The target is a polyketide cyclase/dehydrase from Actinomycetes.

Target sequence: MTTLTLHATGPVAPAEAWDRYLHPARWSSWAPQILGVDTAADRITQGVTGRVRGPLGVTVPFVVDEVDDGSRRWRWTVQVGPARMTLLHWVTSGPDGGTTTGLRVRGPLPLAAGYAPAALVALHGLVRS

Starting minibinder sequence: PPLSPKKRFLRFFAEFFLELNTIMVRIFRDEMGLPDEIIDEVLRVMEKMIKIFQALMESPDESFFDEDDPEDELDLNN

This is the structural model for those sequences.
Amino acid sequence: MTTLTLHATGPVAPAEAWDRYLHPARWSSWAPQILGVDTAADRITQGVTGRVRGPLGVTVPFVVDEVDDGSRRWRWTVQVGPARMTLLHWVTSGPDGGTTTGLRVRGPLPLAAGYAPAALVALHGLVRS
Amino acid sequence: PPLSPKKRFLRFFAEFFLELNTIMVRIFRDEMGLPDEIIDEVLRVMEKMIKIFQALMESPDESFFDEDDPEDELDLNN
């Protein structure tokens, strides 16, 4: 198991960046690897499940483990074949009214390392698109 | 000689993530119009990813998924 941390800073306001995390229907607007999300939920809360549709015919089941609006942190677990990755996201204030968002990935080294560049693109998308 | 089953899976994941990450960089650059320095940051992470997969392919099979794999890396508690 490997843990790695990524973050990105950009001009999007923290409340907007947090709203982009909270609503699965918005995920495709800032994360280019996400083509859509199949879920019954409008907003993430603990226990929400669904499937993320990605490129190359990939679908990734997930469960939302925790959402904390007060600290603007949330955690979810995704299933990649026989393996799982746990993703912890947060939003903090950045320069000039913008946002720094972070991501901690925990999972098998090949999955965490393999996903890291796409994840970084998405983090920049969250705070700059 | 043919690759072991573990290294076949590792090679498949390496090829899949390389293709995925290449597509992501193209979209990020061409459709999102973001600054070159951010693209360069992503490319440096891709280089690290490639080096990790190369090292895993060259290592003994048992080292990929061993219980001895360290759990504690640089971890930021929040």
């Amino acid at each position: 198991m490997t843990t790695l941390t990524l973050h990105a800073t950009g001009p999007v306001a923290p409340a907007e960046a947090w709203d982009r995390y909270l609503h699965p229907a918005r995920w495709s607007s800032w994360a280019p690897q996400i083509l859509g999300v199949d879920t019954a939920a409008d907003r993430i809360t603990q226990g929400v499940t669904g499937r993320v549709r990605g490129p190359l015919g990939v679908t990734v089941p997930f469960v939302v483990d925790e959402v904390d609006d007060g600290s603007r942190r949330w955690r979810w677990t995704v299933q990649v074949g026989p393996a799982r990755m746990t993703l912890l996201h947060w939003v903090t204030s950045g320069p000039d009214g913008g946002t720094t968002t972070g991501l901690r990935v925990r999972g098998p080294l090949p999955l965490a390392a393999g996903y890291a560049p796409a994840a970084l693109v998405a983090l920049h998308g969250l705070v700059r698109s | 000689p043919p690759l072991s089953p573990k290294k076949r899976f590792l090679r498949f994941f390496a090829e899949f993530f390389l293709e995925l990450n290449t597509i992501m960089v193209r979209i990020f650059r061409d459709e999102m119009g973001l600054p070159d320095e951010i693209i360069d940051e992503v490319l440096r992470v891709m280089e690290k990813m490639i080096k990790i997969f190369q090292a895993l392919m060259e290592s003994p099979d048992e080292s990929f998924f061993d219980e001895d794999d360290p759990e504690d890396e640089l971890d930021l508690n929040n």

All structures and outcomes described here are predictions from a structural model, and none has been verified by measurement.

Trial 1 makes two mutations, F17R/I38R, in the starting design, our initial template. F17, on the binder's first helix, rests against target L111, G114 and Y115, while I38, on its second helix, touches target H124 and R128. Introduced into the binder, the pair gives a predicted affinity that is severely compromised. The variant cannot be placed reliably on the target, and the template stays. Arginine may be costly to bury in the largely nonpolar patch, or may be repelled by target R128; we cannot separate the two effects.

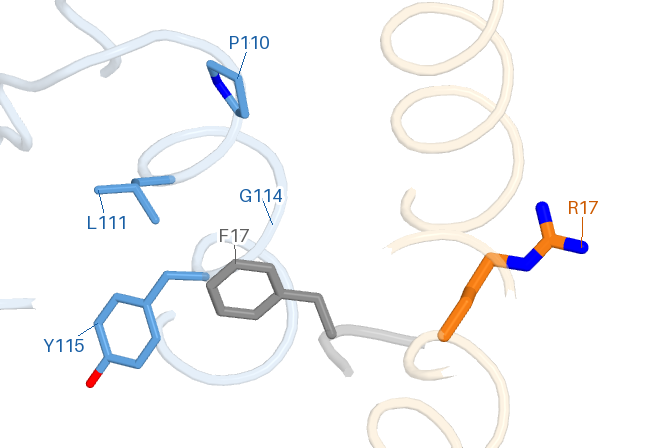
F17R overlaid on the template's pose near target P110, L111, G114 and Y115, with the old side chain gray, the new one orange and target residues blue. These views use one predicted model apiece and draw its polar contacts as dashes; the text goes by what most predictions agree on, which may be fewer bonds.

Trial 2 tests F28H on the first helix, where the phenylalanine lies against target V121 and H124. Should this mutation be made, recognition of the target is expected to deteriorate sharply. No dependable binding arrangement emerges, so there are no new contacts to read. Histidine keeps a ring but adds polar nitrogens, which probably suit the neighboring valine poorly.

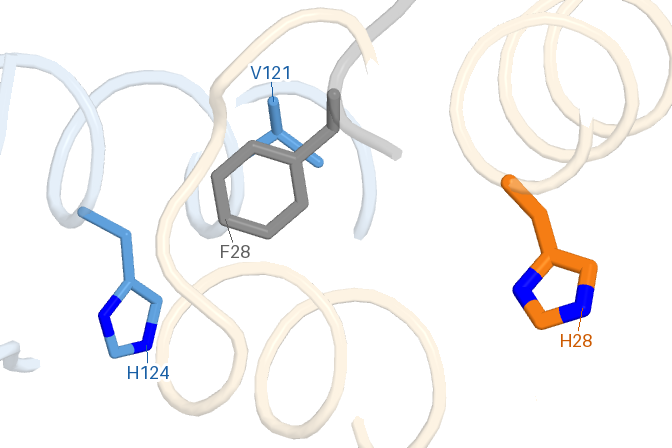
F28H overlaid on the template's pose, with target V121 and H124.

Trial 3, F9L, changes a first-helix residue that has no consistent contact with the target. For this variant, predicted affinity relative to the template rises. The leucine makes no steady contact either, but binder E67 gains a salt bridge to target R84 and a hydrogen bond to its backbone. The benefit is presumably indirect, perhaps arising from how the binder's own side chains settle. F9L joins the template.

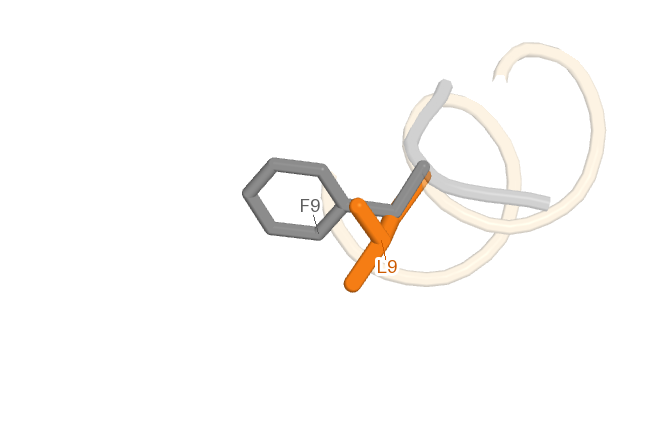
F9L, with no target residue near enough to be drawn.

Trial 4 alters a binder loop with D69A/P70E. Both original residues only graze target M1. In terms of modelled binding, the pair is neither a gain nor a loss. A69 still grazes M1, and E70 finds no regular partner. Binder L76 gains contact with target L4, while binder E67 and E71 lose hydrogen bonds to target R84 and T3, respectively. These peripheral shifts may offset one another, and neither mutation is kept.

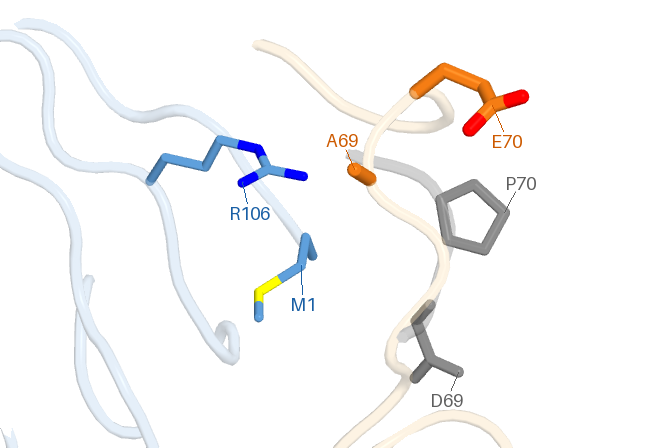
D69A/P70E near target M1 and R106, with the old binder overlaid on the new pose.

Trial 5 is E67F. This loop glutamate touches target M1 and holds target R84 through the salt bridge and backbone hydrogen bond. Placed in the binder, E67F gives a computed affinity that is conserved. The phenylalanine gives up the polar bonds and lies against target M1, A83, R84 and P108, so broader packing plausibly makes up for them. The template retains E67.

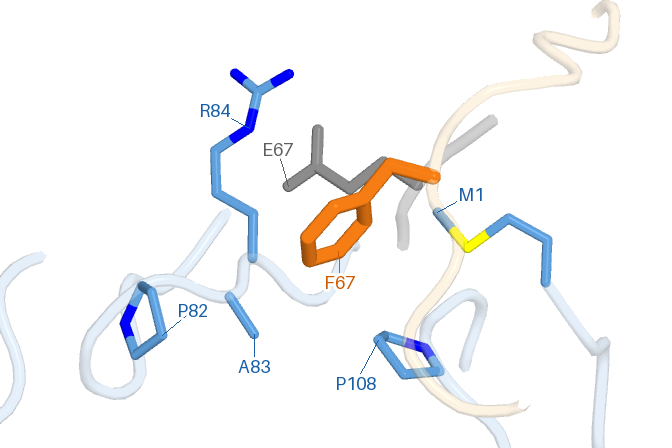
E67F among target M1, P82, A83, R84 and P108.

Trial 6, F28G, removes the side chain that touches target V121 in the current template. With this mutation, recognition of the target is predicted to deteriorate greatly. The model reaches no trustworthy placement of the binder. Glycine offers no side chain to the valine and also makes a helix less stable, and either could explain the loss.

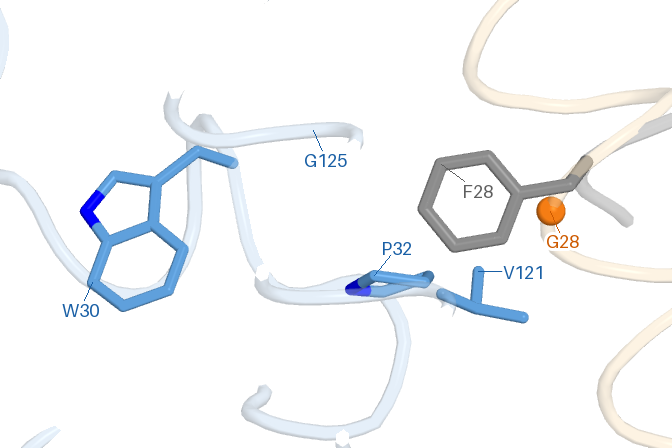
F28G with target W30, P32, V121 and G125.

Trial 7 introduces L10K in the first helix, where the leucine sits on target P110. For the L10K variant, predicted affinity falls far below that of the template. The lysine makes no lasting contact, and further along the helix F17, E19 and M24 lose target Y115, L56 and V121, respectively. New hydrogen bonds to target T5 do not compensate. A nonpolar contact with the proline seems to help seat the whole helix.

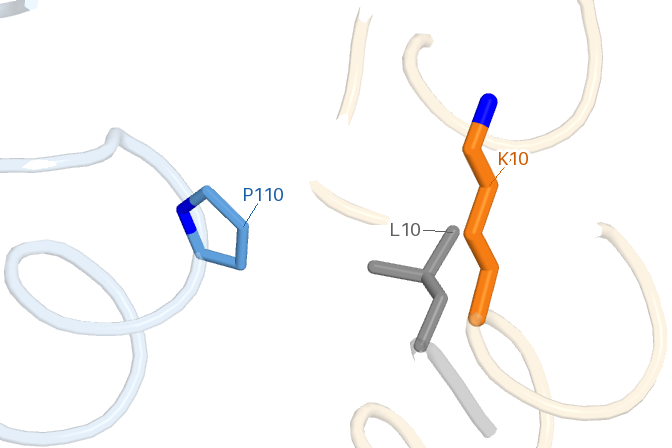
L10K beside target P110.

Trial 8 makes L76M near the binder's C terminus, where the leucine lightly brushes target L4 and A116. In terms of predicted binding, it is no better and no worse than the template. Methionine packs more fully against both residues, and binder F65 picks up target P108. Extra contact in a presumably mobile tail may be worth little, and L76 stays.

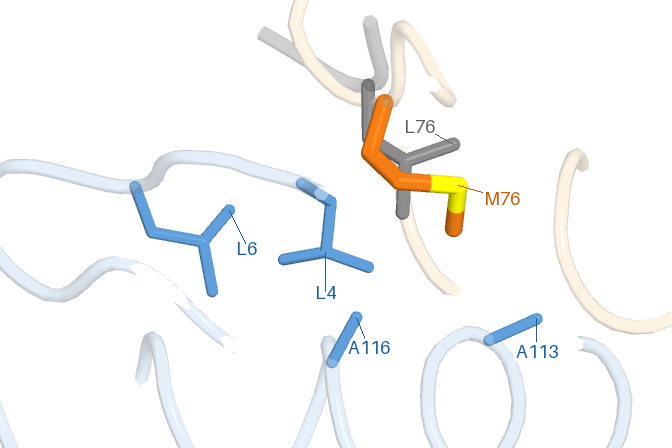
L76M with target L4, L6, A113 and A116.

Trial 9 tests D72Q in the binder's short strand, where the aspartate forms backbone-to-backbone hydrogen bonds with target M1 and T3. Introduced into the binder, it leaves the expected affinity about where it was. Glutamine makes the same bonds, although neighboring E71 loses its packing against those two target residues. Strand pairing uses main-chain atoms, which likely explains the tolerance. The template is unchanged.

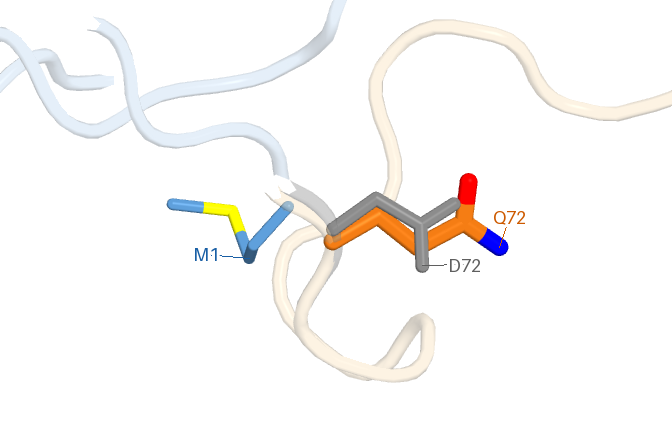
D72Q next to target M1.

Trial 10, F65I, replaces a loop phenylalanine that leans on target P110. Should the change be made, modelled recognition will continue essentially unaltered. Isoleucine has no steady contact, binder F64 also leaves P110, and binder E67 loses its contact with target M1 and its hydrogen bond to target R84. The contacts do not explain why these losses cost so little. F65 is retained.

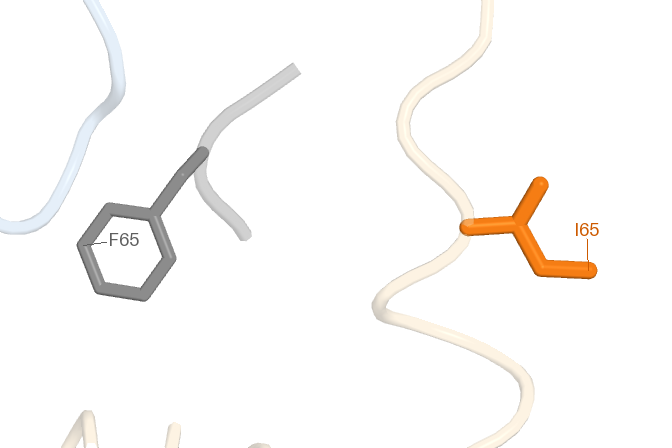
F65I, with the old binder overlaid on the new pose and no target residue close enough to show.

Trial 11 makes I23R on the first helix, where the isoleucine touches L56 in a target loop. For this variant, computed affinity rises above the template's. Arginine keeps that contact, and binder L20 gains one with target A118. No new salt bridge appears. One reading is that the arginine's hydrocarbon stem covers the leucine while its charged tip faces water, a good fit for the edge of an interface. The template now carries F9L/I23R.

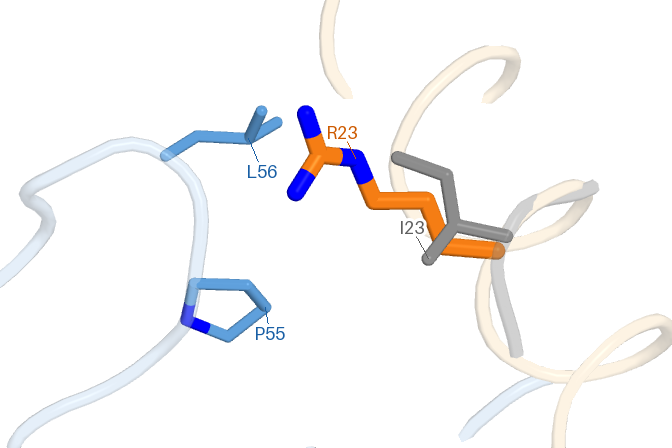
I23R with target P55 and L56.

Trial 12 changes two nearby first-helix residues with F16L/E19W. F16 contacts target L56 and V58, and E19 also meets target L56. In terms of predicted binding, the pair is a step backward. Neither replacement holds a contact, and despite some gains elsewhere, binder F13 loses target V80 and L111 and binder F17 loses target Y115. This stretch of helix appears to sit less snugly, though we cannot blame either mutation alone.

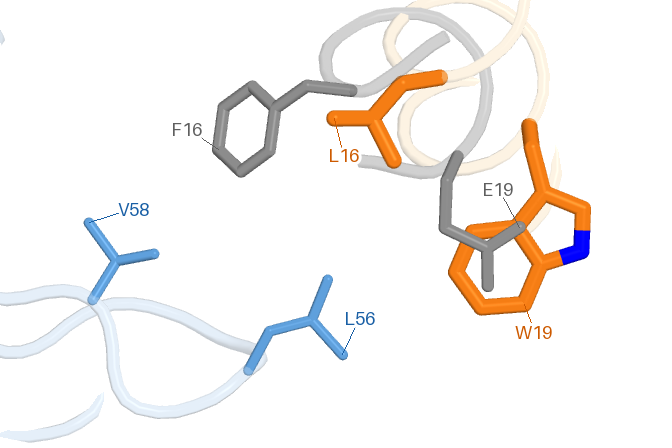
F16L/E19W with target L56 and V58.

Trial 13 combines L20W/F28M, both on the first helix. L20 touches target P55 and A118, and F28 touches target V121 and H124. Together the mutations give a predicted affinity that is conserved. The tryptophan spreads across target Q33, G54, P55 and V58, and the methionine keeps V121. Binder M32 gains contacts, while binder F17 and F53 lose some. The added bulk seems merely to redistribute the packing, and the pair is not carried forward.

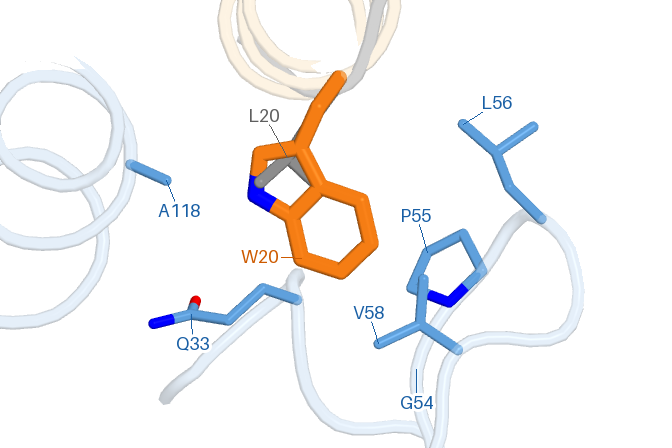
L20W among target Q33, G54, P55, L56, V58 and A118.

Trial 14 repeats D72Q, now on the template containing R23. The aspartate again pairs through its backbone with target M1 and T3. If the mutation is made, recognition is expected to continue unaltered. Glutamine preserves the pairing, with no contacts changing elsewhere, which again suggests that the side chain contributes little. The template keeps D72.

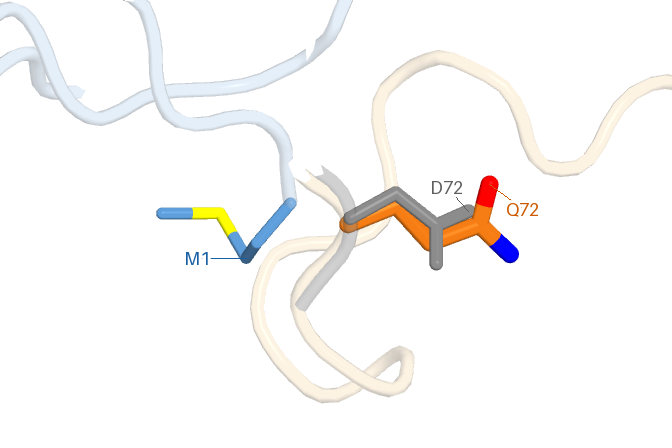
D72Q and target M1.

Trial 15 tries D72I at the same strand position, opposite target M1 and T3. For this variant, predicted affinity stays level with the template's. The backbone bonds survive once more. Acidic, neutral polar and branched nonpolar residues thus behave alike here, probably because each offers the same main chain. The isoleucine is not adopted.

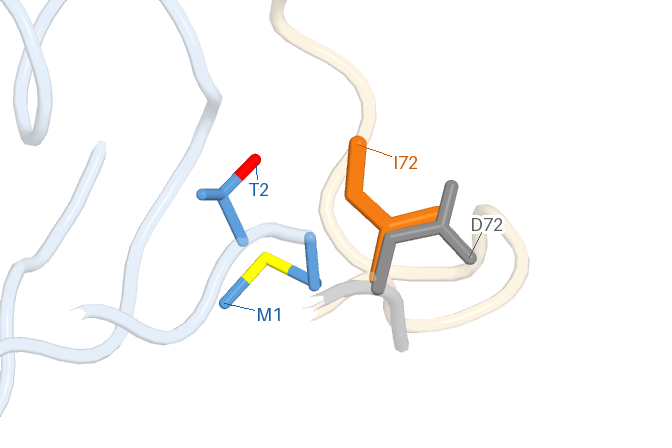
D72I with target M1 and T2.

Trial 16 edits both helices with F28L/I38M. F28 lies against target V121 and H124, and I38 against target H124 and R128. In terms of computed binding, this is neither a gain nor a loss. Leucine keeps only V121, methionine keeps both of its partners, and binder L34 now reaches H124. Position 28 apparently needs no aromatic ring, perhaps because a neighbor can cover the histidine. The template stays as it is.

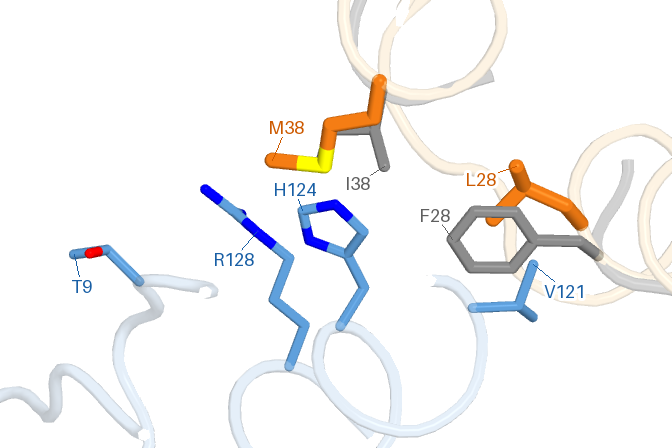
F28L/I38M with target T9, V121, H124 and R128.

Trial 17 is F28A/D72Q, changing the helix residue that touches target V121 and H124 and the strand residue that pairs with target M1 and T3. Introduced into the binder, the pair gives a predicted affinity that is improved. Alanine still touches V121, and glutamine keeps the pairing. Binder M32, L34 and V42 gain target V121, H124 and P117, respectively, while binder I38 loses target R128 and binder M49 loses P117.

Because D72Q alone makes no difference on this same template, F28A is the likely source of the gain, although it is not tested by itself. Alanine favors a helix more than glycine or histidine does, remains nonpolar, and may be small enough to let its neighbors close in. Both mutations enter the template.

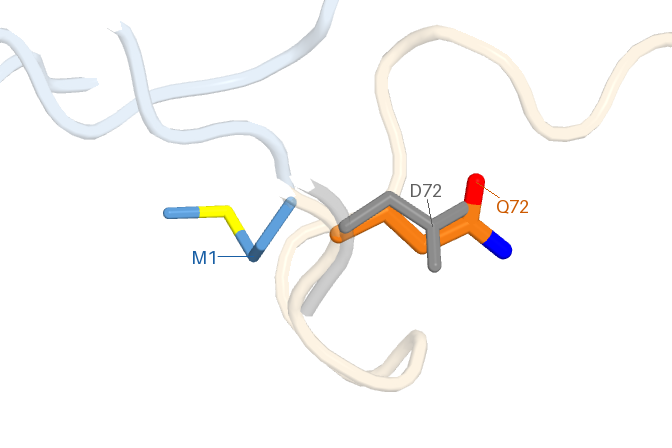
The D72Q mutation of this pair, beside target M1.

Trial 18 makes F17L, where the first-helix ring covers target L111, G114 and Y115. Should it be made, recognition is predicted to remain much the same. Leucine holds only G114, but binder M32 gains packing against target R128 and binder L74 against target A113. A smaller nonpolar residue seems adequate, possibly helped by those distant gains. F17 remains in the template.

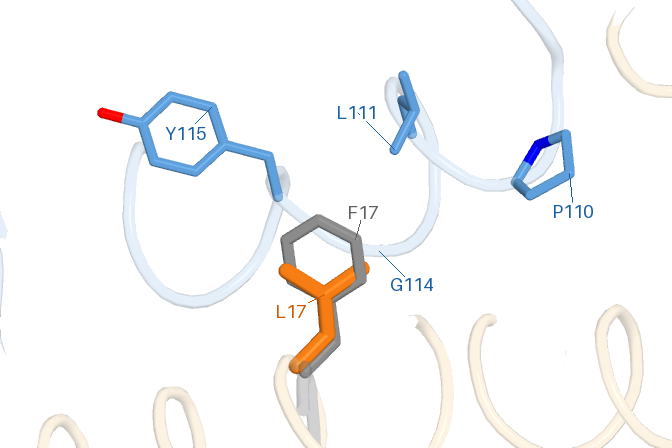
F17L with target P110, L111, G114 and Y115.

Trial 19 tests F17Y/L20M on the first helix. F17 meets target L111, G114 and Y115, and L20 meets target P55 and A118. For this variant, modelled affinity stays level. Tyrosine preserves the ring's contacts and methionine keeps only P55, while binder M24 loses target V121 and binder L34 loses target R128. Both substitutions are conservative, which probably accounts for the tolerance. Neither is kept.

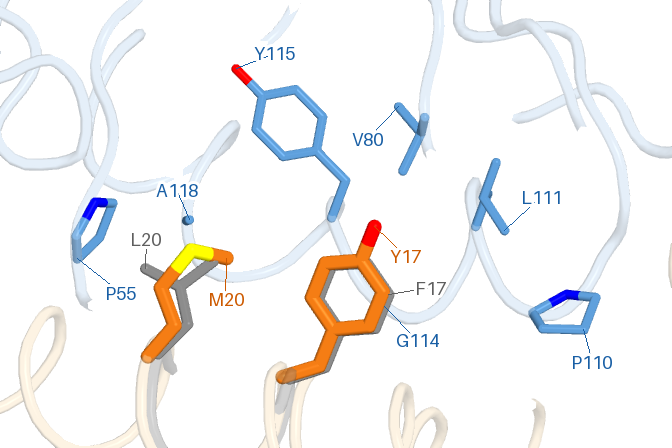
F17Y/L20M among target P55, V80, P110, L111, G114, Y115 and A118.

The best design of the series is that of trial 17, carrying F9L/I23R/F28A/D72Q. It is predicted to bind far better than the starting design, and its interface is modelled with confidence.

Final sequence: PPLSPKKRLLRFFAEFFLELNTRMVRIARDEMGLPDEIIDEVLRVMEKMIKIFQALMESPDESFFDEDDPEQELDLNN

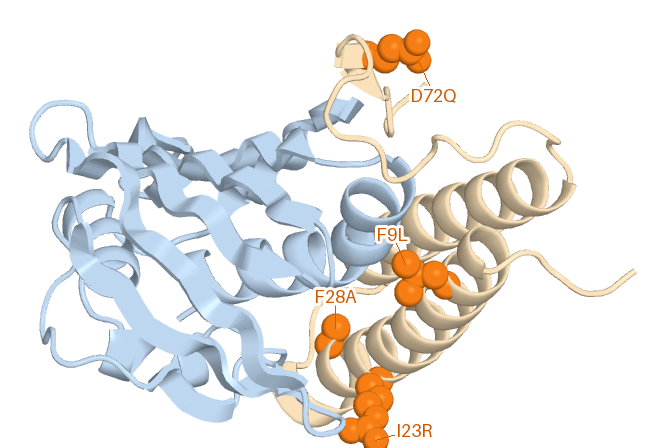
The whole final complex, with the target pale blue, the binder pale orange and the side chains that differ from the start as orange spheres.

For this target, the predictions favor two helices presenting a mostly nonpolar face to the target's helical stretch from L109 to H124. On the binder's first helix, L10, F13 and F17 cover the region from target P110 to Y115, L20 and M24 meet target A118, and N21 hydrogen-bonds to the backbone of target G114 and A118. The second helix adds V42, V45, M46, M49, I52 and F53, along with a hydrogen bond from E41 to target H124. Most of these positions are never varied, so their importance is inferred from contacts alone.

Among the binder positions tested, the predictions favor leucine at 9 and 10, an aromatic residue or leucine at 17, and arginine at 23 beside target L56. Position 20 accepts several large nonpolar side chains. Position 28 appears to want a nonpolar, helix-friendly residue, with alanine present in the best variant. The binder's strand pairs with the target's N terminus through its backbone, leaving latitude at 72, and the nearby loop substitutions change little.

The predictions argue against lysine at 10, glycine or histidine at 28, and the combinations F17R/I38R and F16L/E19W. They give no clear reward for bulk alone, and favor keeping the central face nonpolar and helical, with added charge confined to its edge.